The starting design is an 84-residue minibinder, three strands followed by two helices, set against a C-type lectin domain-containing protein from Otophysi. The model does not settle on a placement for it, so at the outset we cannot say which binder residues touch the target. Everything here, structures and outcomes alike, is computed from a model's view of the interface; nothing is measured.

Target sequence: MESRILWKSLVSINYTMNANEFTSTQTKNTNNARGWLYFRSSFYYISAEKKNWDDSRQYCRERGADLVIINSREEQEFLANVVGSIKGIIAWIGLTDRHTEGRWKWVDGSALITGYWGDGEPNDTGEEDCVEFYPVNKKWNDRQCSATDQWICEKSAA
Starting design: MLIHINVQVYRNEDGEQVETAAVAVERNGVIEHYFEYEFDDMEQLKADIRQDLADIGAGQYAERVIAVVERLAAEAKAEFAALQ

The predicted pose of the binder on its target:
């Protein structure tokens, strides 16, 4: 309930122009659930489709982004509130331990420091797993990378 | 070169309406420059955008960026008011 009230208090509009002389591409002038959402120094895209983790990552990288890295409480709360207003969504984030079991790493190679795991998570010690965000619970869960979920891309300005 | 423009209107934790703009310059899939503004004075915002774009050698795009920001700000404020 509280998350939906906060979401209704946000309007975010994105616009992209091509600075080339021949065109200014005006693809979108109003977008709140389908375009790139802005928060602090990043733009976020929340998919409407589902893909496995690797295909989700590829989607993001083809657009100059990667799967989201959640590295602050403020970012976690923003995404939980925004994504949680979309009924039924579960989304891949850019965290995996596939390279070395039990050692979670973000898609930029950095090690996980603070996780927002659900109760009893991570709960599968023998599998190379990927991480999904449960915005209803505001928590993370490990899941087989071959499963399909929606996903969150992030473009960082830095 | 792509120029990404975002405008947001939201209510902060103190119940205050906040208006922000962001301008990001992307070249070859990389965001090379990023500017963020919280604003309550459109003329000051325009001056800040002109200066920041000039500082990175993109001043020739400033008036086009400003026109978009001004339009999106009006649209975002109208949509936000309708949600209240």
């Amino acid at each position: 309930m509280e998350s939906r009230i906060l979401w209704k208090s946000l309007v975010s509009i994105n616009y992209t122009m091509n600075a080339n002389e021949f065109t200014s591409t005006q693809t979108k002038n109003t977008n709140n659930a389908r375009g790139w959402l802005y928060f602090r120094s990043s733009f976020y895209y929340i998919s409407a489709e589902k893909k496995n983790w690797d295909d989700s990552r590829q989607y993001c990288r083809e657009r100059g982004a990667d799967l989201v890295i959640i590295n602050s409480r403020e970012e976690q709360e923003f995404l939980a509130n925004v994504v949680g207003s979309i009924k039924g969504i579960i989304a891949w984030i850019g965290l995996t331990d596939r390279h070395t079991e039990g050692r979670w790493k973000w898609v930029d190679g950095s090690a996980l420091i603070t996780g927002y795991w659900g109760d009893g998570e991570p709960n599968d010690t023998g599998e190379e797993d990927c991480v999904e965000f449960y915005p209803v619970n505001k928590k993370w869960n490990d899941r087989q990378c071959s499963a399909t979920d929606q996903w969150i891309c992030e473009k960082s300005a830095a | 070169m792509l120029i990404h423009i975002n405008v947001q209107v939201y209510r902060n934790e103190d119940g205050e309406q906040v208006e922000t703009a962001a301008v990001a310059v992307e070249r070859n899939g990389v965001i090379e420059h990023y500017f963020e503004y919280e604003f309550d004075d459109m003329e000051q915002l325009k001056a800040d955008i002109r200066q920041d774009l000039a500082d990175i050698g993109a001043g020739q795009y400033a008036e086009r960026v400003i026109a978009v920001v001004e339009r999106l700000a009006a649209e975002a404020k109208a949509e936000f008011a309708a949600l209240q």

The starting design is the first incumbent. Each variant is compared with the incumbent of the moment and replaces it only if it scores higher.

The first variant carries Ile3Gln, in strand 1. It scores below the incumbent, which stays. Neither version has a trustworthy pose, so no contact can be blamed. One plausible reading is that a polar amide serves this strand position less well than a greasy branched side chain.

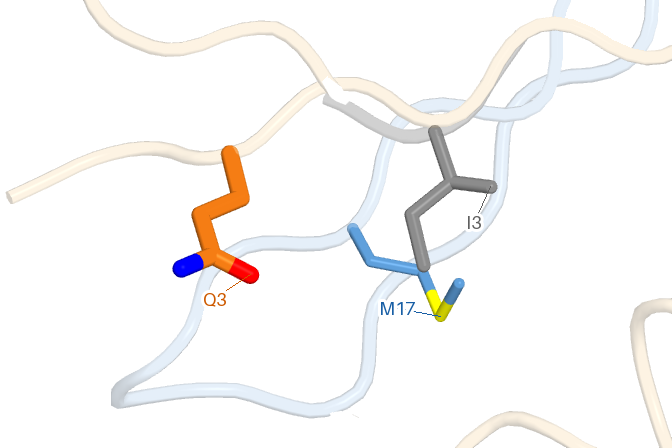
Close-up of Ile3Gln, with the old side chain in gray, the new one in orange and the target's Met17 in blue. Here and below, any dashes link polar atoms that lie close in one sampled model; the text counts only contacts that most of the models share.

Next comes Tyr61Ile, in helix 2, which swaps an aromatic ring with a hydroxyl for a smaller, purely nonpolar chain. By the model it is neither more nor less likely to bind, and the incumbent stays. The placement remains unsettled, so the contacts cannot tell us why.

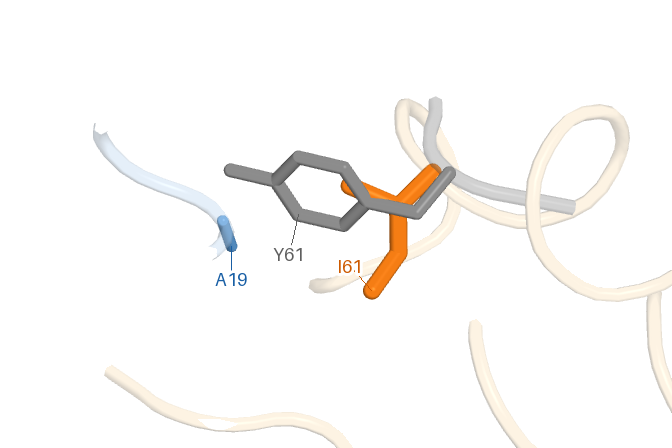
Close-up of Tyr61Ile near the target's Ala19.

Further along helix 2, Ala76Met replaces a methyl group with a long, flexible nonpolar chain. The modelled interaction is essentially unchanged, and the mutation is not carried forward. Again there is no reliable pose from which to judge whether the added length reaches anything.

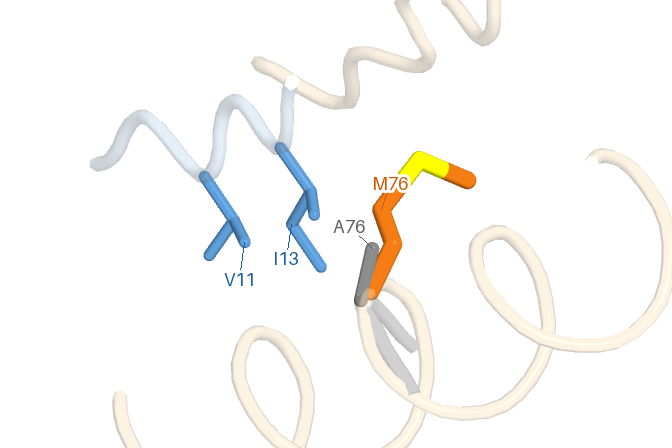
Close-up of Ala76Met, with the target's Val11 and Ile13.

The same position then receives an aromatic residue, Ala76Tyr. This time the modelled interface deteriorates, and the incumbent keeps Ala76. Since methionine is also large and costs nothing, size alone is a poor explanation; the rigid ring or its hydroxyl may matter, but no dependable contacts exist to test that.

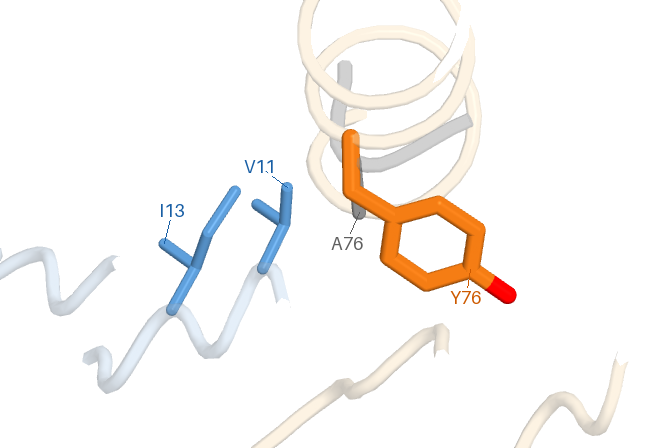
Close-up of Ala76Tyr, with the target's Val11 and Ile13.

Ala24Leu enlarges a small nonpolar side chain in strand 2. It scores level with the incumbent, so alanine stays. Without a settled pose, the contacts offer no explanation.

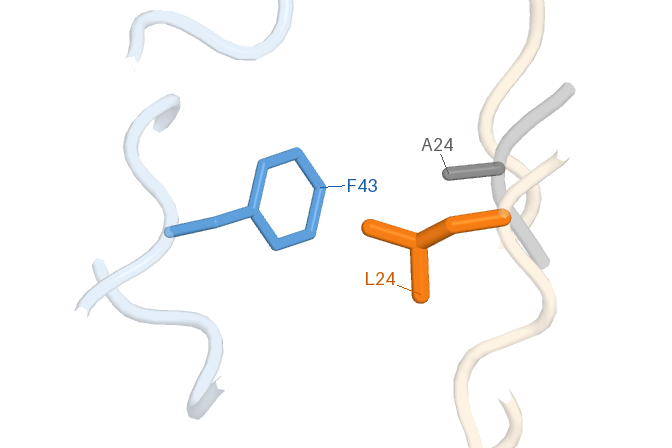
Close-up of Ala24Leu near the target's Phe43.

Two mutations now arrive together: Gln8Glu in strand 1 and Tyr34Phe in strand 3. The modelled interaction gets far stronger, and this variant becomes the new incumbent. A pose can now be read. Binder Glu8 hydrogen-bonds to the target's Ser12 and, through its side chain, to the backbone of Arg40, and it packs against Leu10, Ser12, Tyr38 and Arg40. Binder Phe34 rests on target Tyr38, Phe43 and Ala157. A negative charge near Arg40 and a nonpolar ring among those neighbors both look favorable, but the pair alone cannot divide the credit.

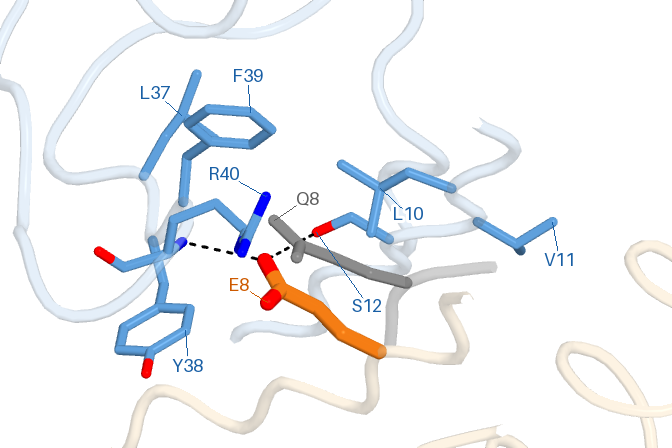
Close-up of Gln8Glu, with the target's Leu10, Val11, Ser12, Leu37, Tyr38, Phe39 and Arg40.

On this new background, Glu36Tyr changes another strand 3 residue. It scores far below the incumbent and is dropped. In the incumbent, Glu36 hydrogen-bonds to target Tyr38 and Ser41 and packs against Ser41; with tyrosine, the model loses its confident placement altogether. The likely reason is that a bulky, uncharged ring cannot stand in for a compact acid here.

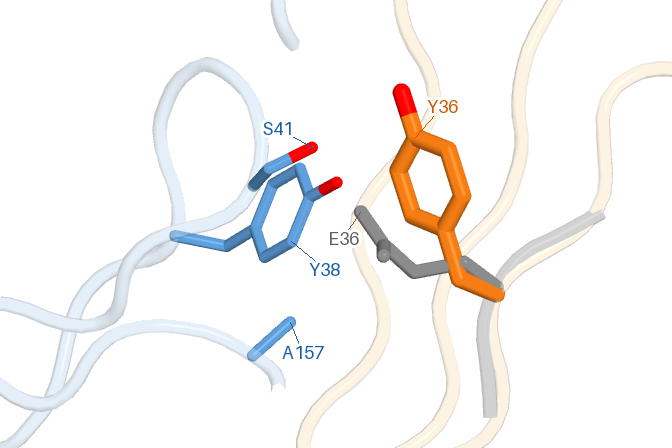
Close-up of Glu36Tyr, laid onto the earlier design's pose, with the target's Tyr38, Ser41 and Ala157.

The next variant pairs Leu2Lys in strand 1 with Arg64Lys in helix 2. Together they are expected to reduce affinity, so neither is kept. Leu2 packs on target Thr16 and Asn18, whereas Lys2 keeps only Thr16. Position 64 makes only slight contact in either form, and Glu8 loses its packing on Leu10. Trading a nonpolar chain for a charged one at position 2 may contribute, though the pair does not isolate it.

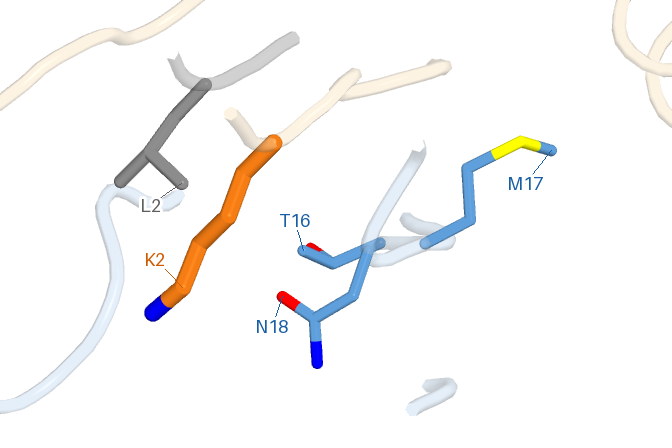
Close-up of Leu2Lys, with the target's Thr16, Met17 and Asn18.

Phe34Tyr puts the hydroxyl back in strand 3 while Glu8 stays in place. The modelled interface deteriorates sharply, and Phe34 is retained. Phenylalanine's packing on Tyr38, Phe43 and Ala157 gives way to no confident pose. The two rings are nearly the same size, so the inference is that the added polar group is poorly tolerated in this largely aromatic setting.

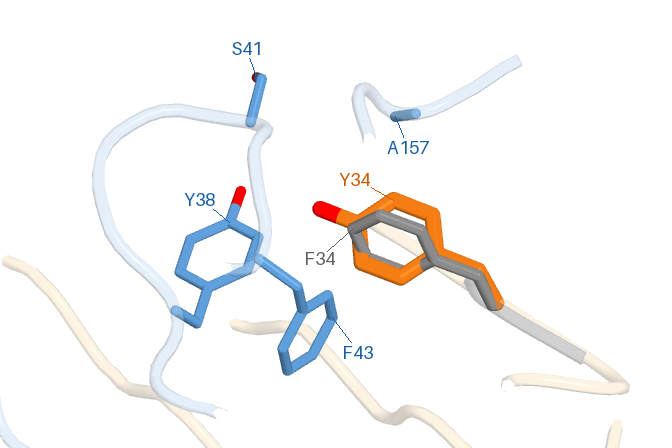
Close-up of Phe34Tyr, laid onto the earlier design's pose, with the target's Tyr38, Ser41, Phe43 and Ala157.

Leu2Gln in strand 1 comes with Tyr61Asn in helix 2. This variant is less likely to bind, by the model, and the incumbent stands. Gln2 still packs on target Thr16 but loses Asn18, while Asn61 keeps the contact with Ala19 that Tyr61 makes. Elsewhere, Ile3 loses its packing on Met17, and Arg64 gains both packing on Met17 and a side-chain hydrogen bond to the backbone of Asn18. Both mutations add polarity or remove nonpolar surface, which may outweigh that gain; their separate shares are unknown.

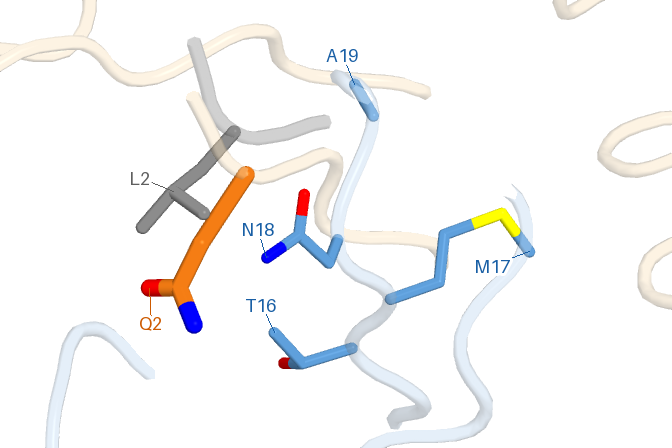
Close-up of Leu2Gln, with the target's Thr16, Met17, Asn18 and Ala19.

Tyr61Asn returns, now beside Gln84His in the loop at the binder's end. Again the score falls below the incumbent's, and both mutations are discarded. Here Asn61 makes only glancing contact with target Ala19, and position 84 has no steady contact before or after. Arg64 picks up packing on Met17 and hydrogen bonds to the backbones of Asn18 and Glu21, yet the prediction still worsens. The smaller, more polar asparagine probably covers Ala19 less well, though His84 cannot be excluded as a cause.

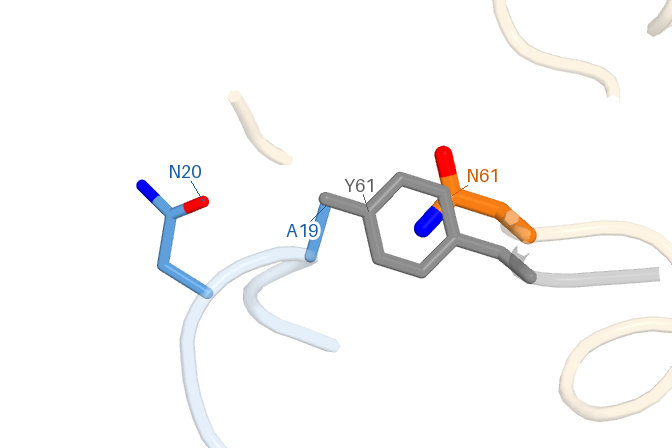
Close-up of Tyr61Asn, with the target's Ala19 and Asn20.

His4Tyr alters strand 1 between Ile3 and Ile5. The modelled interaction gets much weaker, so His4 remains. His4 hydrogen-bonds to target Thr16 and packs on Thr16, Trp36 and Phe43; Tyr4 keeps only the packing on Thr16. The disturbance spreads: Leu2 loses Thr16, and Glu8 loses both its packing on Tyr38 and its hydrogen bond to the Arg40 backbone. Arg64 gains packing on Met17, but that does not compensate. The larger ring may simply be too bulky here.

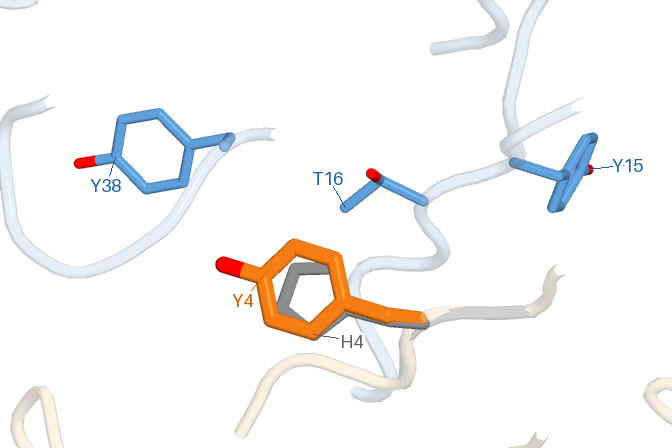
Close-up of His4Tyr, with the target's Tyr15, Thr16 and Tyr38.

At the same position, His4Leu is a different exchange, from a polar ring to a nonpolar branched chain. It scores above the incumbent and takes its place. Leu4 packs on target Thr16 and Phe43, but gives up the hydrogen bond to Thr16 and the packing on Trp36. Glu8 also loses packing on Leu10 and Tyr38, and Glu36 loses packing on Ser41. The contacts by themselves therefore do not explain the improvement. A fair inference is that a nonpolar chain suits the space beside Phe43 better than either polar ring.

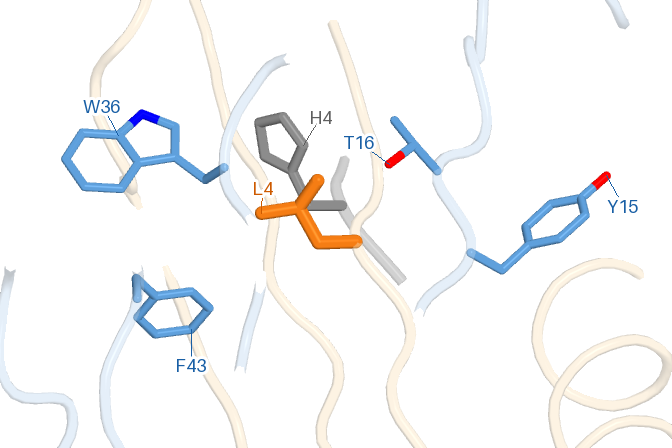
Close-up of His4Leu, with the target's Tyr15, Thr16, Trp36 and Phe43.

Glu8Gln removes the charge from strand 1 while keeping nearly the same size and shape. The variant scores far below the incumbent, and Glu8 is kept. Glu8 hydrogen-bonds to target Ser12 and to the backbone of Arg40 and packs on both residues; with Gln8 the confident pose disappears. Because the two side chains are so alike in size, the negative charge, close to Arg40, is the likeliest difference that matters.

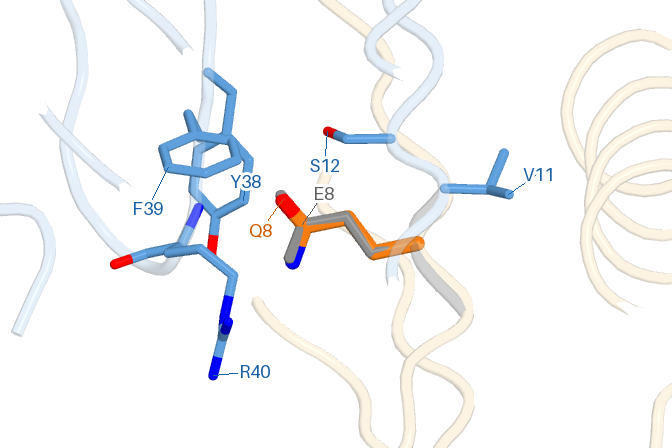
Close-up of Glu8Gln, laid onto the earlier design's pose, with the target's Val11, Ser12, Tyr38, Phe39 and Arg40.

Glu13Asp shortens an acidic side chain in a loop. The modelled interface improves, and the variant becomes the incumbent. Position 13 has no steady target contact in either form. Glu8 regains packing on Leu10, while Arg11 loses a backbone-to-backbone hydrogen bond with Ser9. These small shifts do not clearly account for the result.

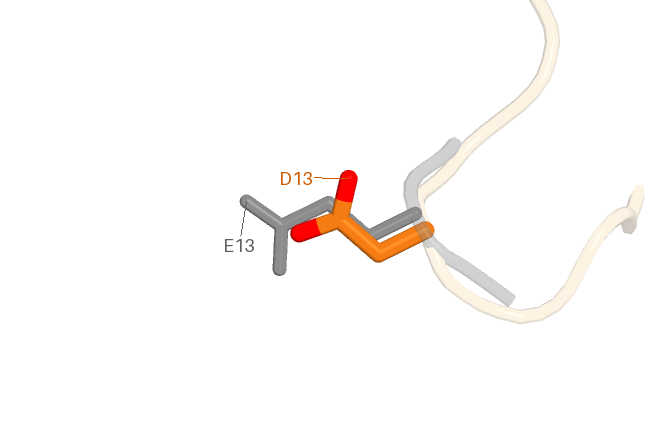
Close-up of Glu13Asp, where no target residue lies close enough to be drawn.

That last variant is the overall best, predicted to bind far better than the starting design. It carries Gln8Glu, Tyr34Phe, His4Leu and Glu13Asp.

Final design: MLILINVEVYRNDDGEQVETAAVAVERNGVIEHFFEYEFDDMEQLKADIRQDLADIGAGQYAERVIAVVERLAAEAKAEFAALQ

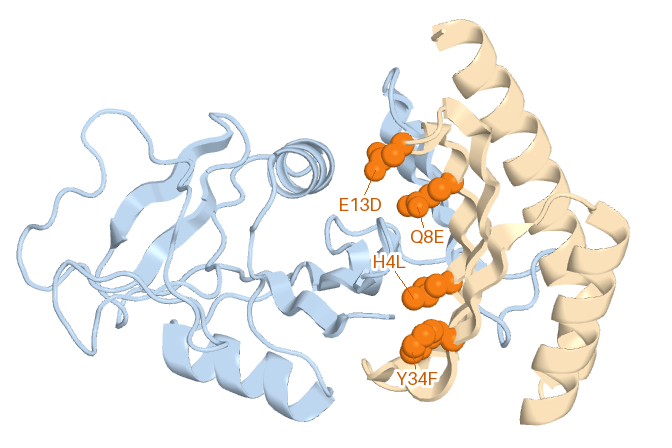
The whole final complex, with the target in pale blue, the binder in pale orange and the side chains that differ from the start as orange spheres.

What does this target want from a binder? The predictions favor a strand 1 that pairs with the target's edge from Val11 to Ala19, through backbone hydrogen bonds from binder Met1, Ile3, Ile5, Val7 and Val9. Along that strand, position 8 wants glutamate: losing its charge is costly even with Phe34 present. Position 4 favors leucine over histidine, and histidine over tyrosine. Leucine at position 2 looks preferable to lysine or glutamine, though both were tried only alongside other mutations. Ile3 is best left nonpolar, on weaker evidence from before a pose was settled.

In strand 3, position 34 wants phenylalanine without a hydroxyl, against target Phe43 and Ala157, and position 36 wants glutamate, which hydrogen-bonds to Tyr38 and Ser41. Helix 2 adds nonpolar packing from Val65, Val68, Leu72, Phe80 and Leu83 over target residues including Met17, Tyr15, Ile13, Val11 and Leu6. Its Arg71 and Glu75 form salt bridges with target Glu2 and Arg4, so those charges are worth keeping in that order. Asparagine at position 61 is best avoided, with the doubt that it never appeared alone, and tyrosine at position 76 looks unhelpful. Aspartate at position 13 is favored too, for reasons the contacts do not show.